The target is a bacterial GxxExxY protein.

Target sequence: MSDILYKGLSYKVQGVLMETRKIYGSGHKESVYSNAIAELLDKNNIKYKKECNIDIISPITGRKIGTYRPDFLIEDKIILEVKAVDVIPKNFIDQIYSYLRVSKYELGIFVNFRSYKLYIKRILYTNDRKNK

Starting minibinder sequence: QSEEDQMLLLMAMTAFDDKYEEKYGDKGFAVFYDDDGTATLETSKGKSVSISAKKLVSMLDDGATMDEIVDALIEILEAQ

Predicted complex (target, then binder):
Amino acid sequence: MSDILYKGLSYKVQGVLMETRKIYGSGHKESVYSNAIAELLDKNNIKYKKECNIDIISPITGRKIGTYRPDFLIEDKIILEVKAVDVIPKNFIDQIYSYLRVSKYELGIFVNFRSYKLYIKRILYTNDRKNK
Amino acid sequence: QSEEDQMLLLMAMTAFDDKYEEKYGDKGFAVFYDDDGTATLETSKGKSVSISAKKLVSMLDDGATMDEIVDALIEILEAQ
């Protein structure tokens, strides 16, 4: 079994998501969950940037060709996307995967708080797969 | 239930996701967590398998390794 990328940090982040669900349940607006996550990250001394821009870099020219703004960038390692929707758009996971592919970041976590069960998805695109 | 059992469940689900993607090249899968301590793994093609924290702990206590448990979950998905 290969090593799990950012194992300790990944577990801490997912723990924050589960604690957020325990405290607030389902049925709040997305902003409530985002703010609650930020407070719990602070409580756990986990550094993050909220809604910061990440450059999309052309693999052809090496130039910036766009930006991506995840809900959280955690310790400059983990991208976190937060939703509170009844139905997860089919292409949303592929979109996160695509942004990992064209950035230096290897791990995304997507969470949806509105679903009957807490939904968490890890999206992985390691840098060794980005040799172009 | 306990924080330790929750961590073990997260470890198993993460290991499963990593091993499944390595084997099949799939873009990962969703994990759903119930309040009763059950996790359900659902692939993009609609296949699923569930395991409770209690079952996971029981298997570990019986001497199964995390890798063996993950392999068993993959076999259940492959049988669908």
């Amino acid at each position: 079994m290969s090593d799990i990328l950012y194992k300790g940090l990944s577990y801490k982040v997912q723990g924050v998501l589960m604690e957020t669900r325990k405290i607030y349940g389902s049925g709040h607006k997305e902003s409530v969950y985002s703010n609650a996550i930020a407070e719990l990250l602070d409580k756990n001394n986990i550094k993050y940037k909220k809604e910061c821009n990440i450059d999309i870099i052309s693999p052809i020219t090496g130039r910036k060709i766009g930006t991506y703004r995840p809900d959280f960038l955690i310790e400059d390692k983990i991208i976190l996307e937060v939703k509170a929707v009844d139905v997860i758009p089919k292409n949303f996971i592929d979109q996160i995967y695509s942004y990992l592919r064209v950035s230096k970041y290897e791990l995304g976590i997507f969470v949806n708080f509105r679903s009957y069960k807490l939904y968490i998805k890890r999206i992985l695109y390691t840098n060794d797969r980005k040799n172009k | 239930q306990s924080e330790e059992d929750q961590m073990l469940l997260l470890m198993a689900m993460t290991a499963f996701d990593d091993k499944y993607e390595e084997k099949y090249g799939d873009k990962g899968f969703a994990v759903f967590y119930d309040d009763d301590g059950t996790a359900t793994l659902e692939t993009s093609k609609g296949k699923s398998v569930s395991i409770s924290a209690k079952k996971l702990v029981s298997m570990l206590d019986d001497g199964a390794t995390m890798d063996e448990i993950v392999d068993a979950l993959i076999e259940i998905l492959e049988a669908q």

All structures here, and all verdicts on whether a swap strengthens, weakens or maintains binding, come from computation rather than measurement.

## Variant 1

The binder's first helix takes isoleucine in place of Gln6, which rests against target Met18, and tyrosine in place of Glu22, which has no lasting target contact. Predicted binding is essentially unchanged, so the starting design remains the parent, the best design so far. Ile6 still meets Met18 and Tyr22 finds no partner, although binder Asp18 now touches target Ile4.

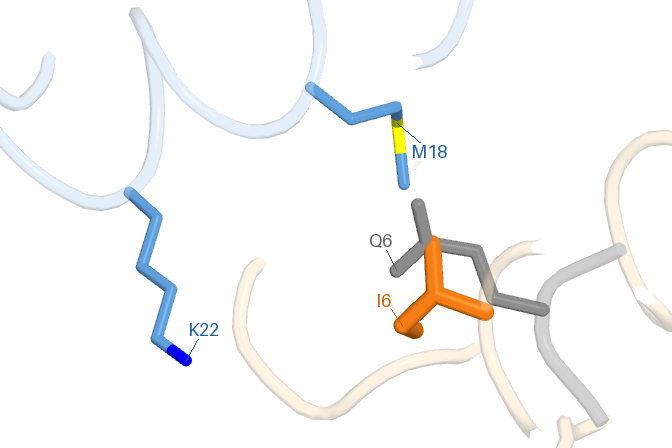
Isoleucine (orange) in place of binder Gln6 (gray), with target Met18 and Lys22 in blue. Dashes in these pictures mark polar contacts in a single prediction; some don't hold up in repeat predictions, and the text doesn't count them.

## Variant 2

This variant has serine in place of Asp17, valine in place of Ala30 and methionine in place of Val31. Helical Asp17 forms a salt bridge with target Arg122; on the binder's first strand, Ala30 touches target Tyr119 and Val31 hydrogen-bonds backbone to backbone with target Ile120. The combination is computed to be neutral and is not kept. Both strand contacts survive, while the salt bridge disappears, suggesting that it is dispensable.

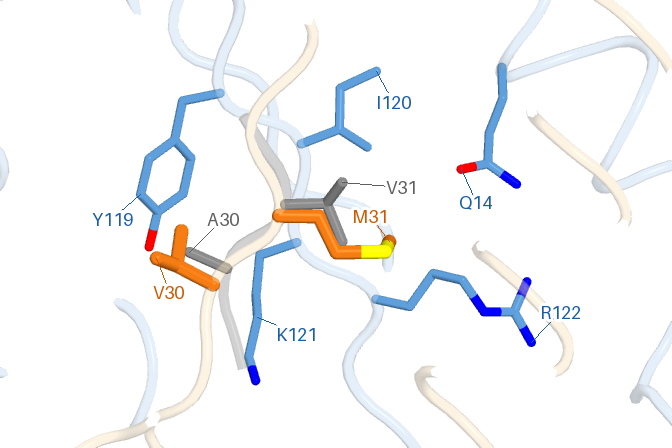
Methionine in place of Val31 and valine in place of Ala30, near target Tyr119, Ile120 and Arg122.

## Variant 3

The swaps are alanine in place of Glu21, leucine in place of Ala30 and asparagine in place of Phe32. Helical Glu21 has no stable partner, whereas both strand residues touch target Tyr119, and Phe32 also meets target Lys117. The variant is predicted to bind worse and is dropped. It cannot be placed reliably on the target, so lost nonpolar contact at position 32 is only one possible cause.

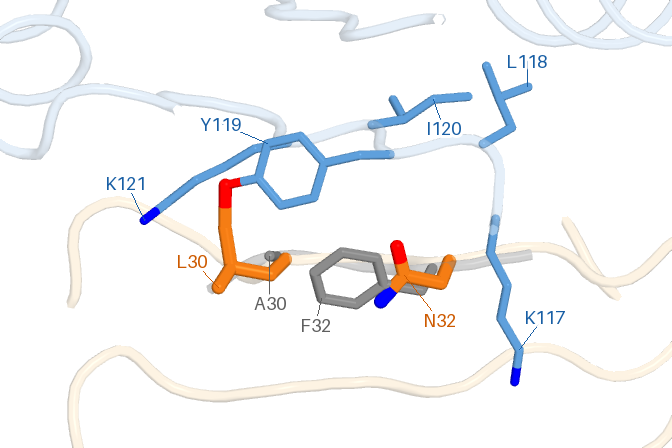
Asparagine in place of Phe32 and leucine in place of Ala30, beside target Lys117 to Lys121.

## Variant 4

Methionine in place of Val31, the backbone partner of target Ile120, accompanies valine in place of Phe32, which lies against target Lys117 and Tyr119. Computed binding stays level, and the parent stands. Those contacts persist, and Met31 also reaches target Arg122. Position 32 apparently does not require a ring.

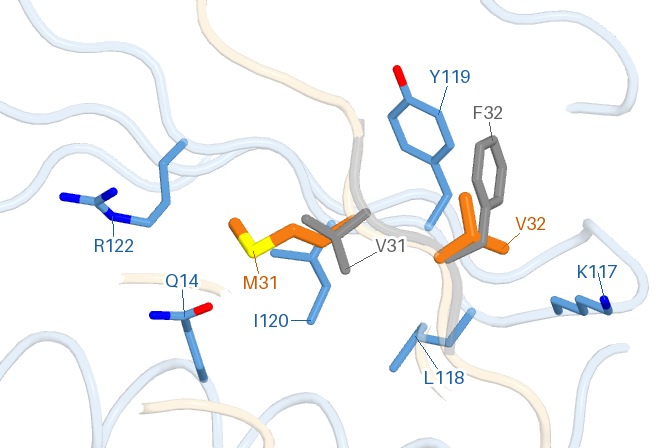
Methionine in place of Val31 and valine in place of Phe32, with target Lys117, Tyr119, Ile120 and Arg122.

## Variant 5

The strand receives isoleucine in place of Tyr33 and glutamine in place of Asp34. Tyr33 contacts target Met18 and Ile120 and pairs its backbone with target Leu118; Asp34 forms a salt bridge with target Lys117. The pair is computed to be unfavorable and is discarded. No dependable model of the complex emerges, so losing the ring, the charge or both could be responsible.

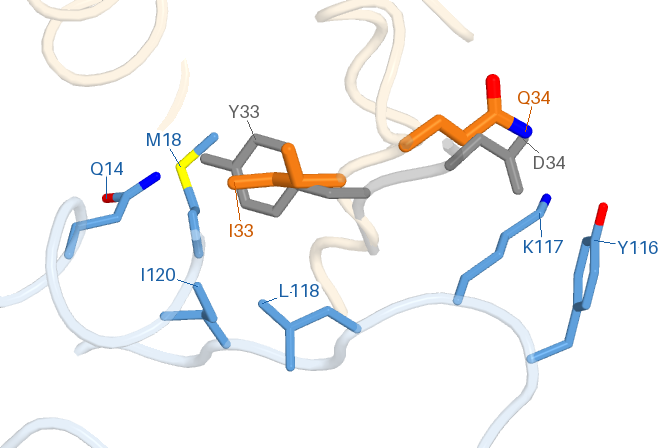
Isoleucine in place of Tyr33 and glutamine in place of Asp34, near target Met18, Lys117, Leu118 and Ile120.

## Variant 6

The only swap is methionine in place of Glu22, a helix residue without a persistent target contact. The prediction is comparable to that for the parent, which is retained. Met22 touches target Ser2, seemingly to little effect.

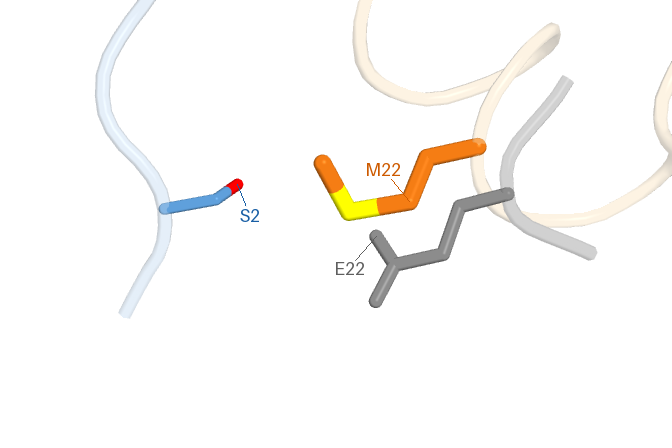
Methionine in place of Glu22, beside target Ser2.

## Variant 7

The binder carries phenylalanine in place of Gln6, arginine in place of loop residue Lys27 and valine in place of Asp67 in the third helix. The original residues touch target Met18, Tyr97 and, marginally, Met1, respectively. Binding is predicted to be about the same, and none is kept. Phe6 stays on Met18, Val67 has no steady partner, and Arg27 adds a salt bridge to target Asp94 and a backbone hydrogen bond to target Lys121. Elsewhere, binder Asp18 gains target Ile4 while binder Thr14 loses target Arg122, so gains and losses may cancel.

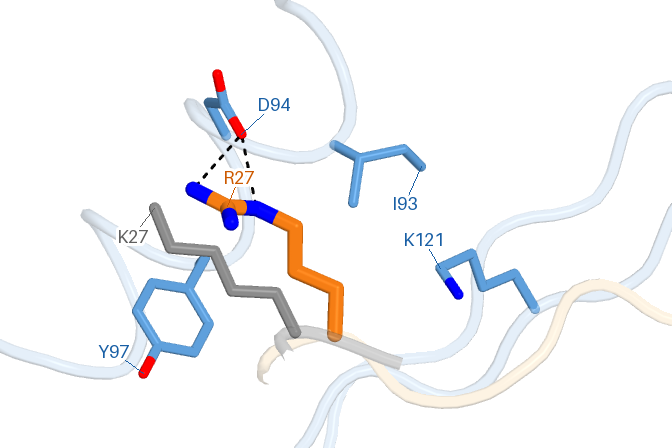
Arginine in place of Lys27, with target Ile93, Asp94, Tyr97 and Lys121.

## Variant 8

Isoleucine in place of Leu10 is paired with tyrosine in place of Gly28. Helical Leu10 lies against target Gln14 and Met18, while Gly28, in the loop, only grazes target Lys121. This variant is predicted to bind better and becomes the parent. Ile10 adds target Tyr11 to the earlier contacts, and Tyr28 settles against target Lys90, Ile93 and Asp94, hydrogen-bonding to the last. Either swap could help by covering more target surface.

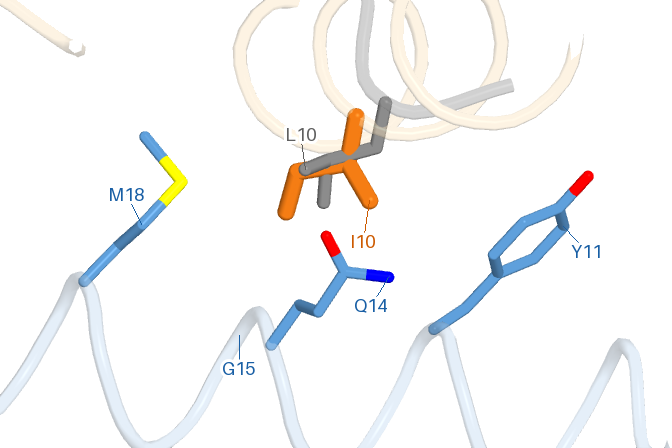
Isoleucine in place of Leu10, among target Tyr11, Gln14, Gly15 and Met18.

## Variant 9

The strand takes histidine in place of Ala30, which touches target Tyr119. The swap is computed to be strongly favorable and is carried forward. His30 both lies against Tyr119 and hydrogen-bonds to it. A polar ring probably suits this tyrosine better than valine or leucine, neither of which brought a gain in earlier combinations.

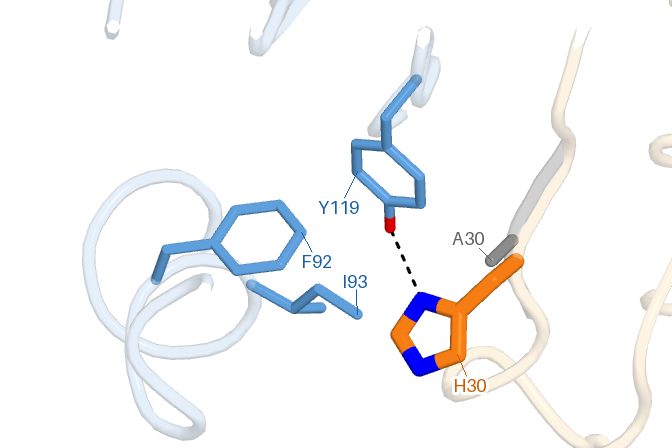
Histidine in place of Ala30, with target Phe92, Ile93 and Tyr119.

## Variant 10

Here valine stands in place of Tyr33, whose ring spans target Met18 and Ile120. Predicted binding is far worse, so tyrosine stays. Val33 preserves the backbone bond to target Leu118 but reaches neither side chain. Strand pairing alone appears insufficient, which may also explain variant 5.

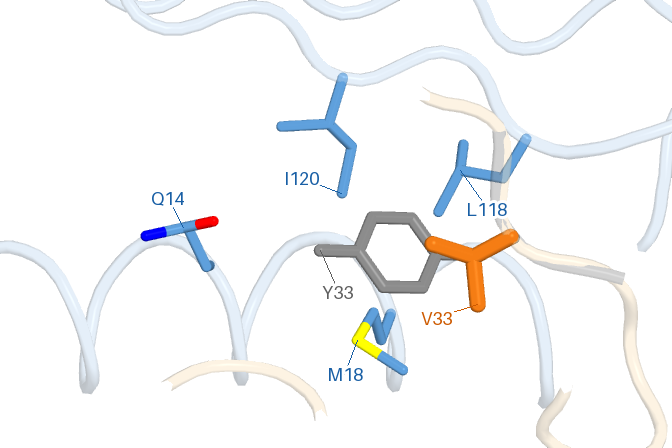
Valine in place of Tyr33, near target Met18, Leu118 and Ile120.

## Variant 11

Early in the first helix, lysine is put in place of Glu3, which has no regular target partner. The result is predicted to bind better and is the new parent. Lys3 forms a salt bridge with target Glu19, so the likely benefit is a complementary charge at the edge of the interface.

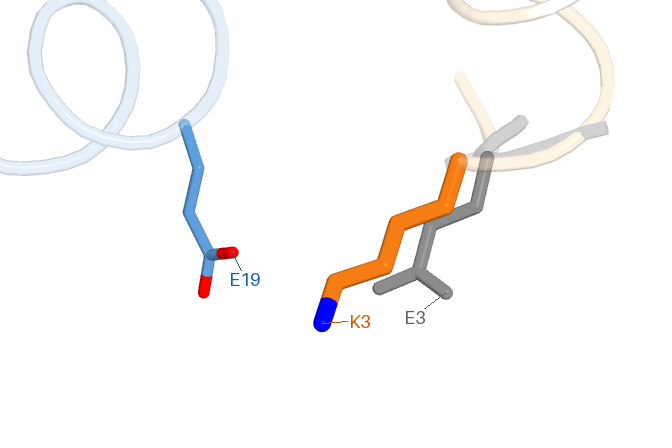
Lysine in place of Glu3, beside target Glu19.

## Variant 12

The swaps are glutamate in place of Met11, a helix residue resting on target Tyr11, and glutamine in place of Phe32, which covers target Lys117 and Tyr119. Together they are computed to be highly unfavorable and are not adopted. Both positions keep their neighbors, but binder His30 loses its hydrogen bond to Tyr119. New contacts from binder Tyr28 and His30 to target Lys90 and Lys121 do not compensate. Burying polar groups against aromatic rings is plausibly costly, though neither swap is tested alone.

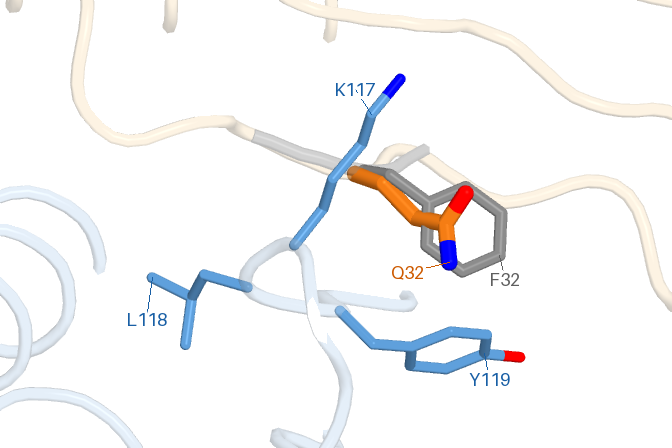
Glutamine in place of Phe32, with target Lys117, Leu118 and Tyr119.

## Variant 13

Leucine in place of Phe32 is the sole change, again beside target Lys117 and Tyr119. The computed effect is negligible, and the parent is unchanged. Leu32 maintains both contacts, consistent with a nonpolar side chain being enough. The hydrogen bond from binder His30 to Tyr119 vanishes here too, so its loss alone is unlikely to explain variant 12.

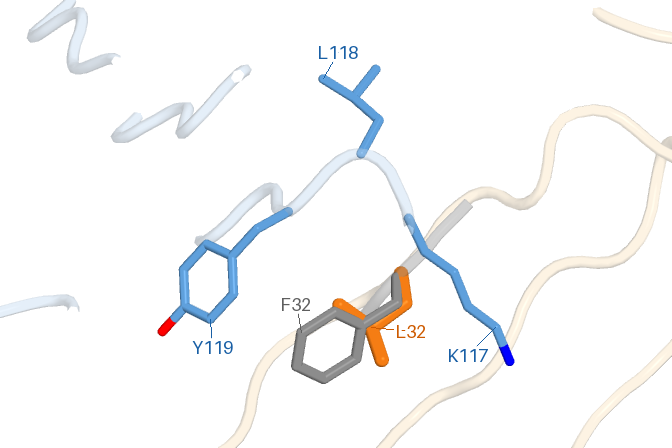
Leucine in place of Phe32, against target Lys117, Leu118 and Tyr119.

## Variant 14

The first helix has arginine in place of Gln6, which touches target Met18, and leucine in place of Ile10, which meets target Tyr11, Gln14 and Met18. The variant is predicted to bind much worse and is set aside. Leu10 loses Tyr11. Arg6 keeps Met18 and pairs with target Glu19, but sits close to positively charged target Lys22. Lost packing, repulsion or both may outweigh the new salt bridge.

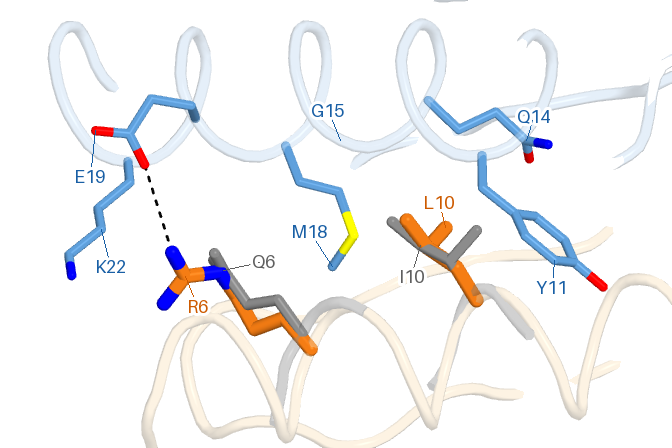
Leucine in place of Ile10 and arginine in place of Gln6, with target Tyr11, Met18, Glu19 and Lys22.

## Variant 15

The same helix takes leucine in place of Ala15, which just brushes target Ile4. Computation finds this very unfavorable, and alanine is retained. Leu15 makes no lasting target contact. The contacts do not explain so large a penalty; the extra bulk may disturb how the helix sits.

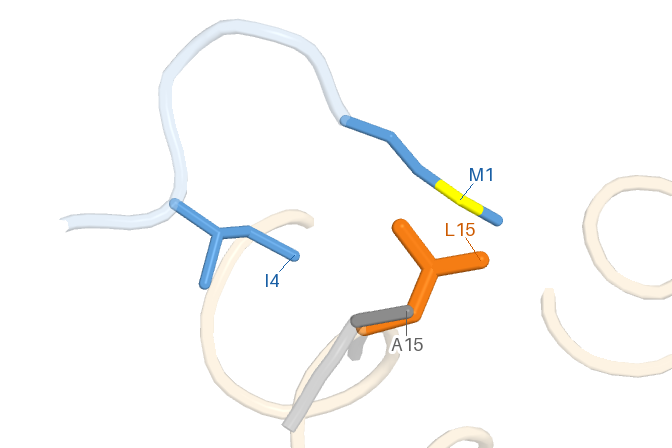
Leucine in place of Ala15, near target Met1 and Ile4.

## Variant 16

This variant combines serine in place of Asp17, serine in place of Phe29 and leucine in place of Phe32. Asp17 pairs with target Arg122, loop residue Phe29 makes a backbone hydrogen bond to target Lys121, and Phe32 contacts target Lys117 and Tyr119. Better binding is predicted, and all three swaps enter the parent.

Ser17 gives up the salt bridge, while Ser29 and Leu32 preserve the earlier contacts. Binder Tyr28 picks up target Lys90, and binder His30 gains Lys121 but loses its hydrogen bond to Tyr119. Because the other two swaps appeared in neutral variants, Ser29 is a candidate cause, but its effect is not isolated.

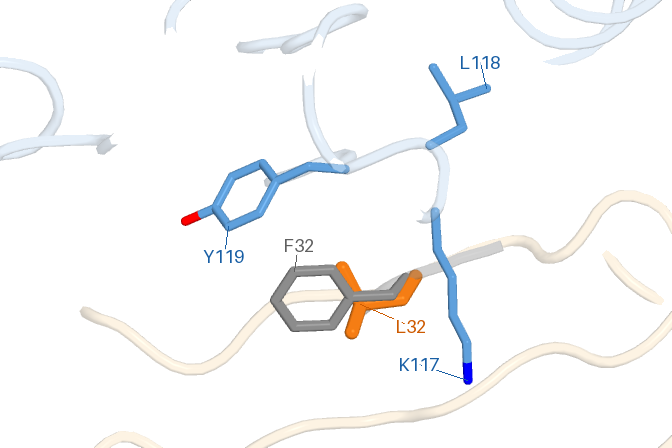
Leucine in place of Phe32, beside target Lys117, Leu118 and Tyr119.

## Variant 17

The swaps are phenylalanine in place of Gln6, asparagine in place of Thr14 and glutamine in place of Leu32. Gln6 touches target Met18, and Leu32 meets target Lys117 and Tyr119. Helical Thr14 contacts target Ile4, Tyr11 and Arg122 and hydrogen-bonds to target Gln14. The set is computed to be unfavorable and is not kept. Phe6 holds Met18, but Asn14 loses Ile4 and Gln32 loses Tyr119, so reduced nonpolar contact is a likely cause.

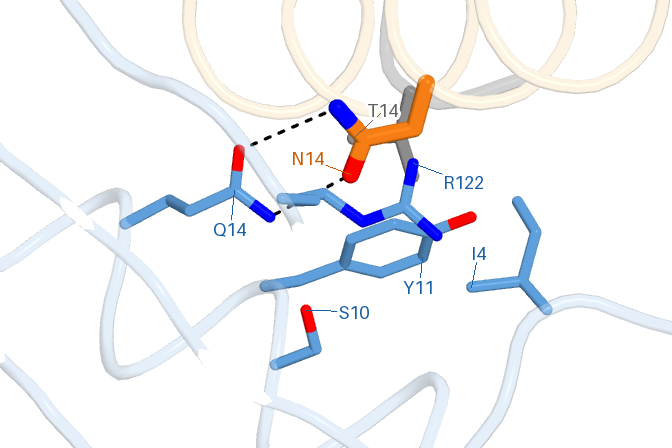
Asparagine in place of Thr14, among target Ile4, Tyr11, Gln14 and Arg122.

## Final design and target preferences

Variant 16 is the best overall. It has a confidently modelled interface and is predicted to bind far better than the starting design, from which it differs by Lys3, Ile10, Ser17, Tyr28, Ser29, His30 and Leu32.

Final sequence: QSKEDQMLLIMAMTAFSDKYEEKYGDKYSHVLYDDDGTATLETSKGKSVSISAKKLVSMLDDGATMDEIVDALIEILEAQ

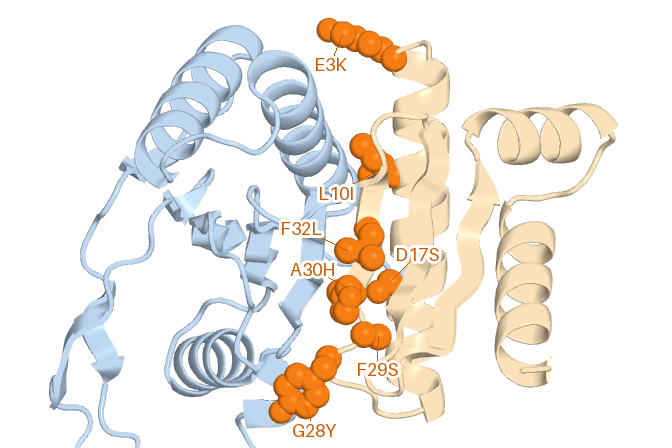
The final complex, with the target pale blue, the binder pale orange and side chains that differ from the start as orange spheres.

The predictions favor a binder strand whose positions 31 and 33 pair with the backbone of target Ile120 and Leu118. Its preferred side chains are histidine at 30 against target Tyr119, a nonpolar residue at 32, and tyrosine at 33 across target Met18 and Ile120. On the helix, they favor a positive charge at 3 for target Glu19, with Ile10, Met11 and Thr14 gathered around target Tyr11. In the loop, tyrosine at 28 reaches target Ile93 and Asp94, although its benefit is seen only together with Ile10.

The clearest changes to avoid are shrinking binder Tyr33 and enlarging Ala15. Combined swaps also argue against polar amides at 32, glutamate at 11 and arginine at 6. An added salt bridge does not by itself ensure better predicted binding.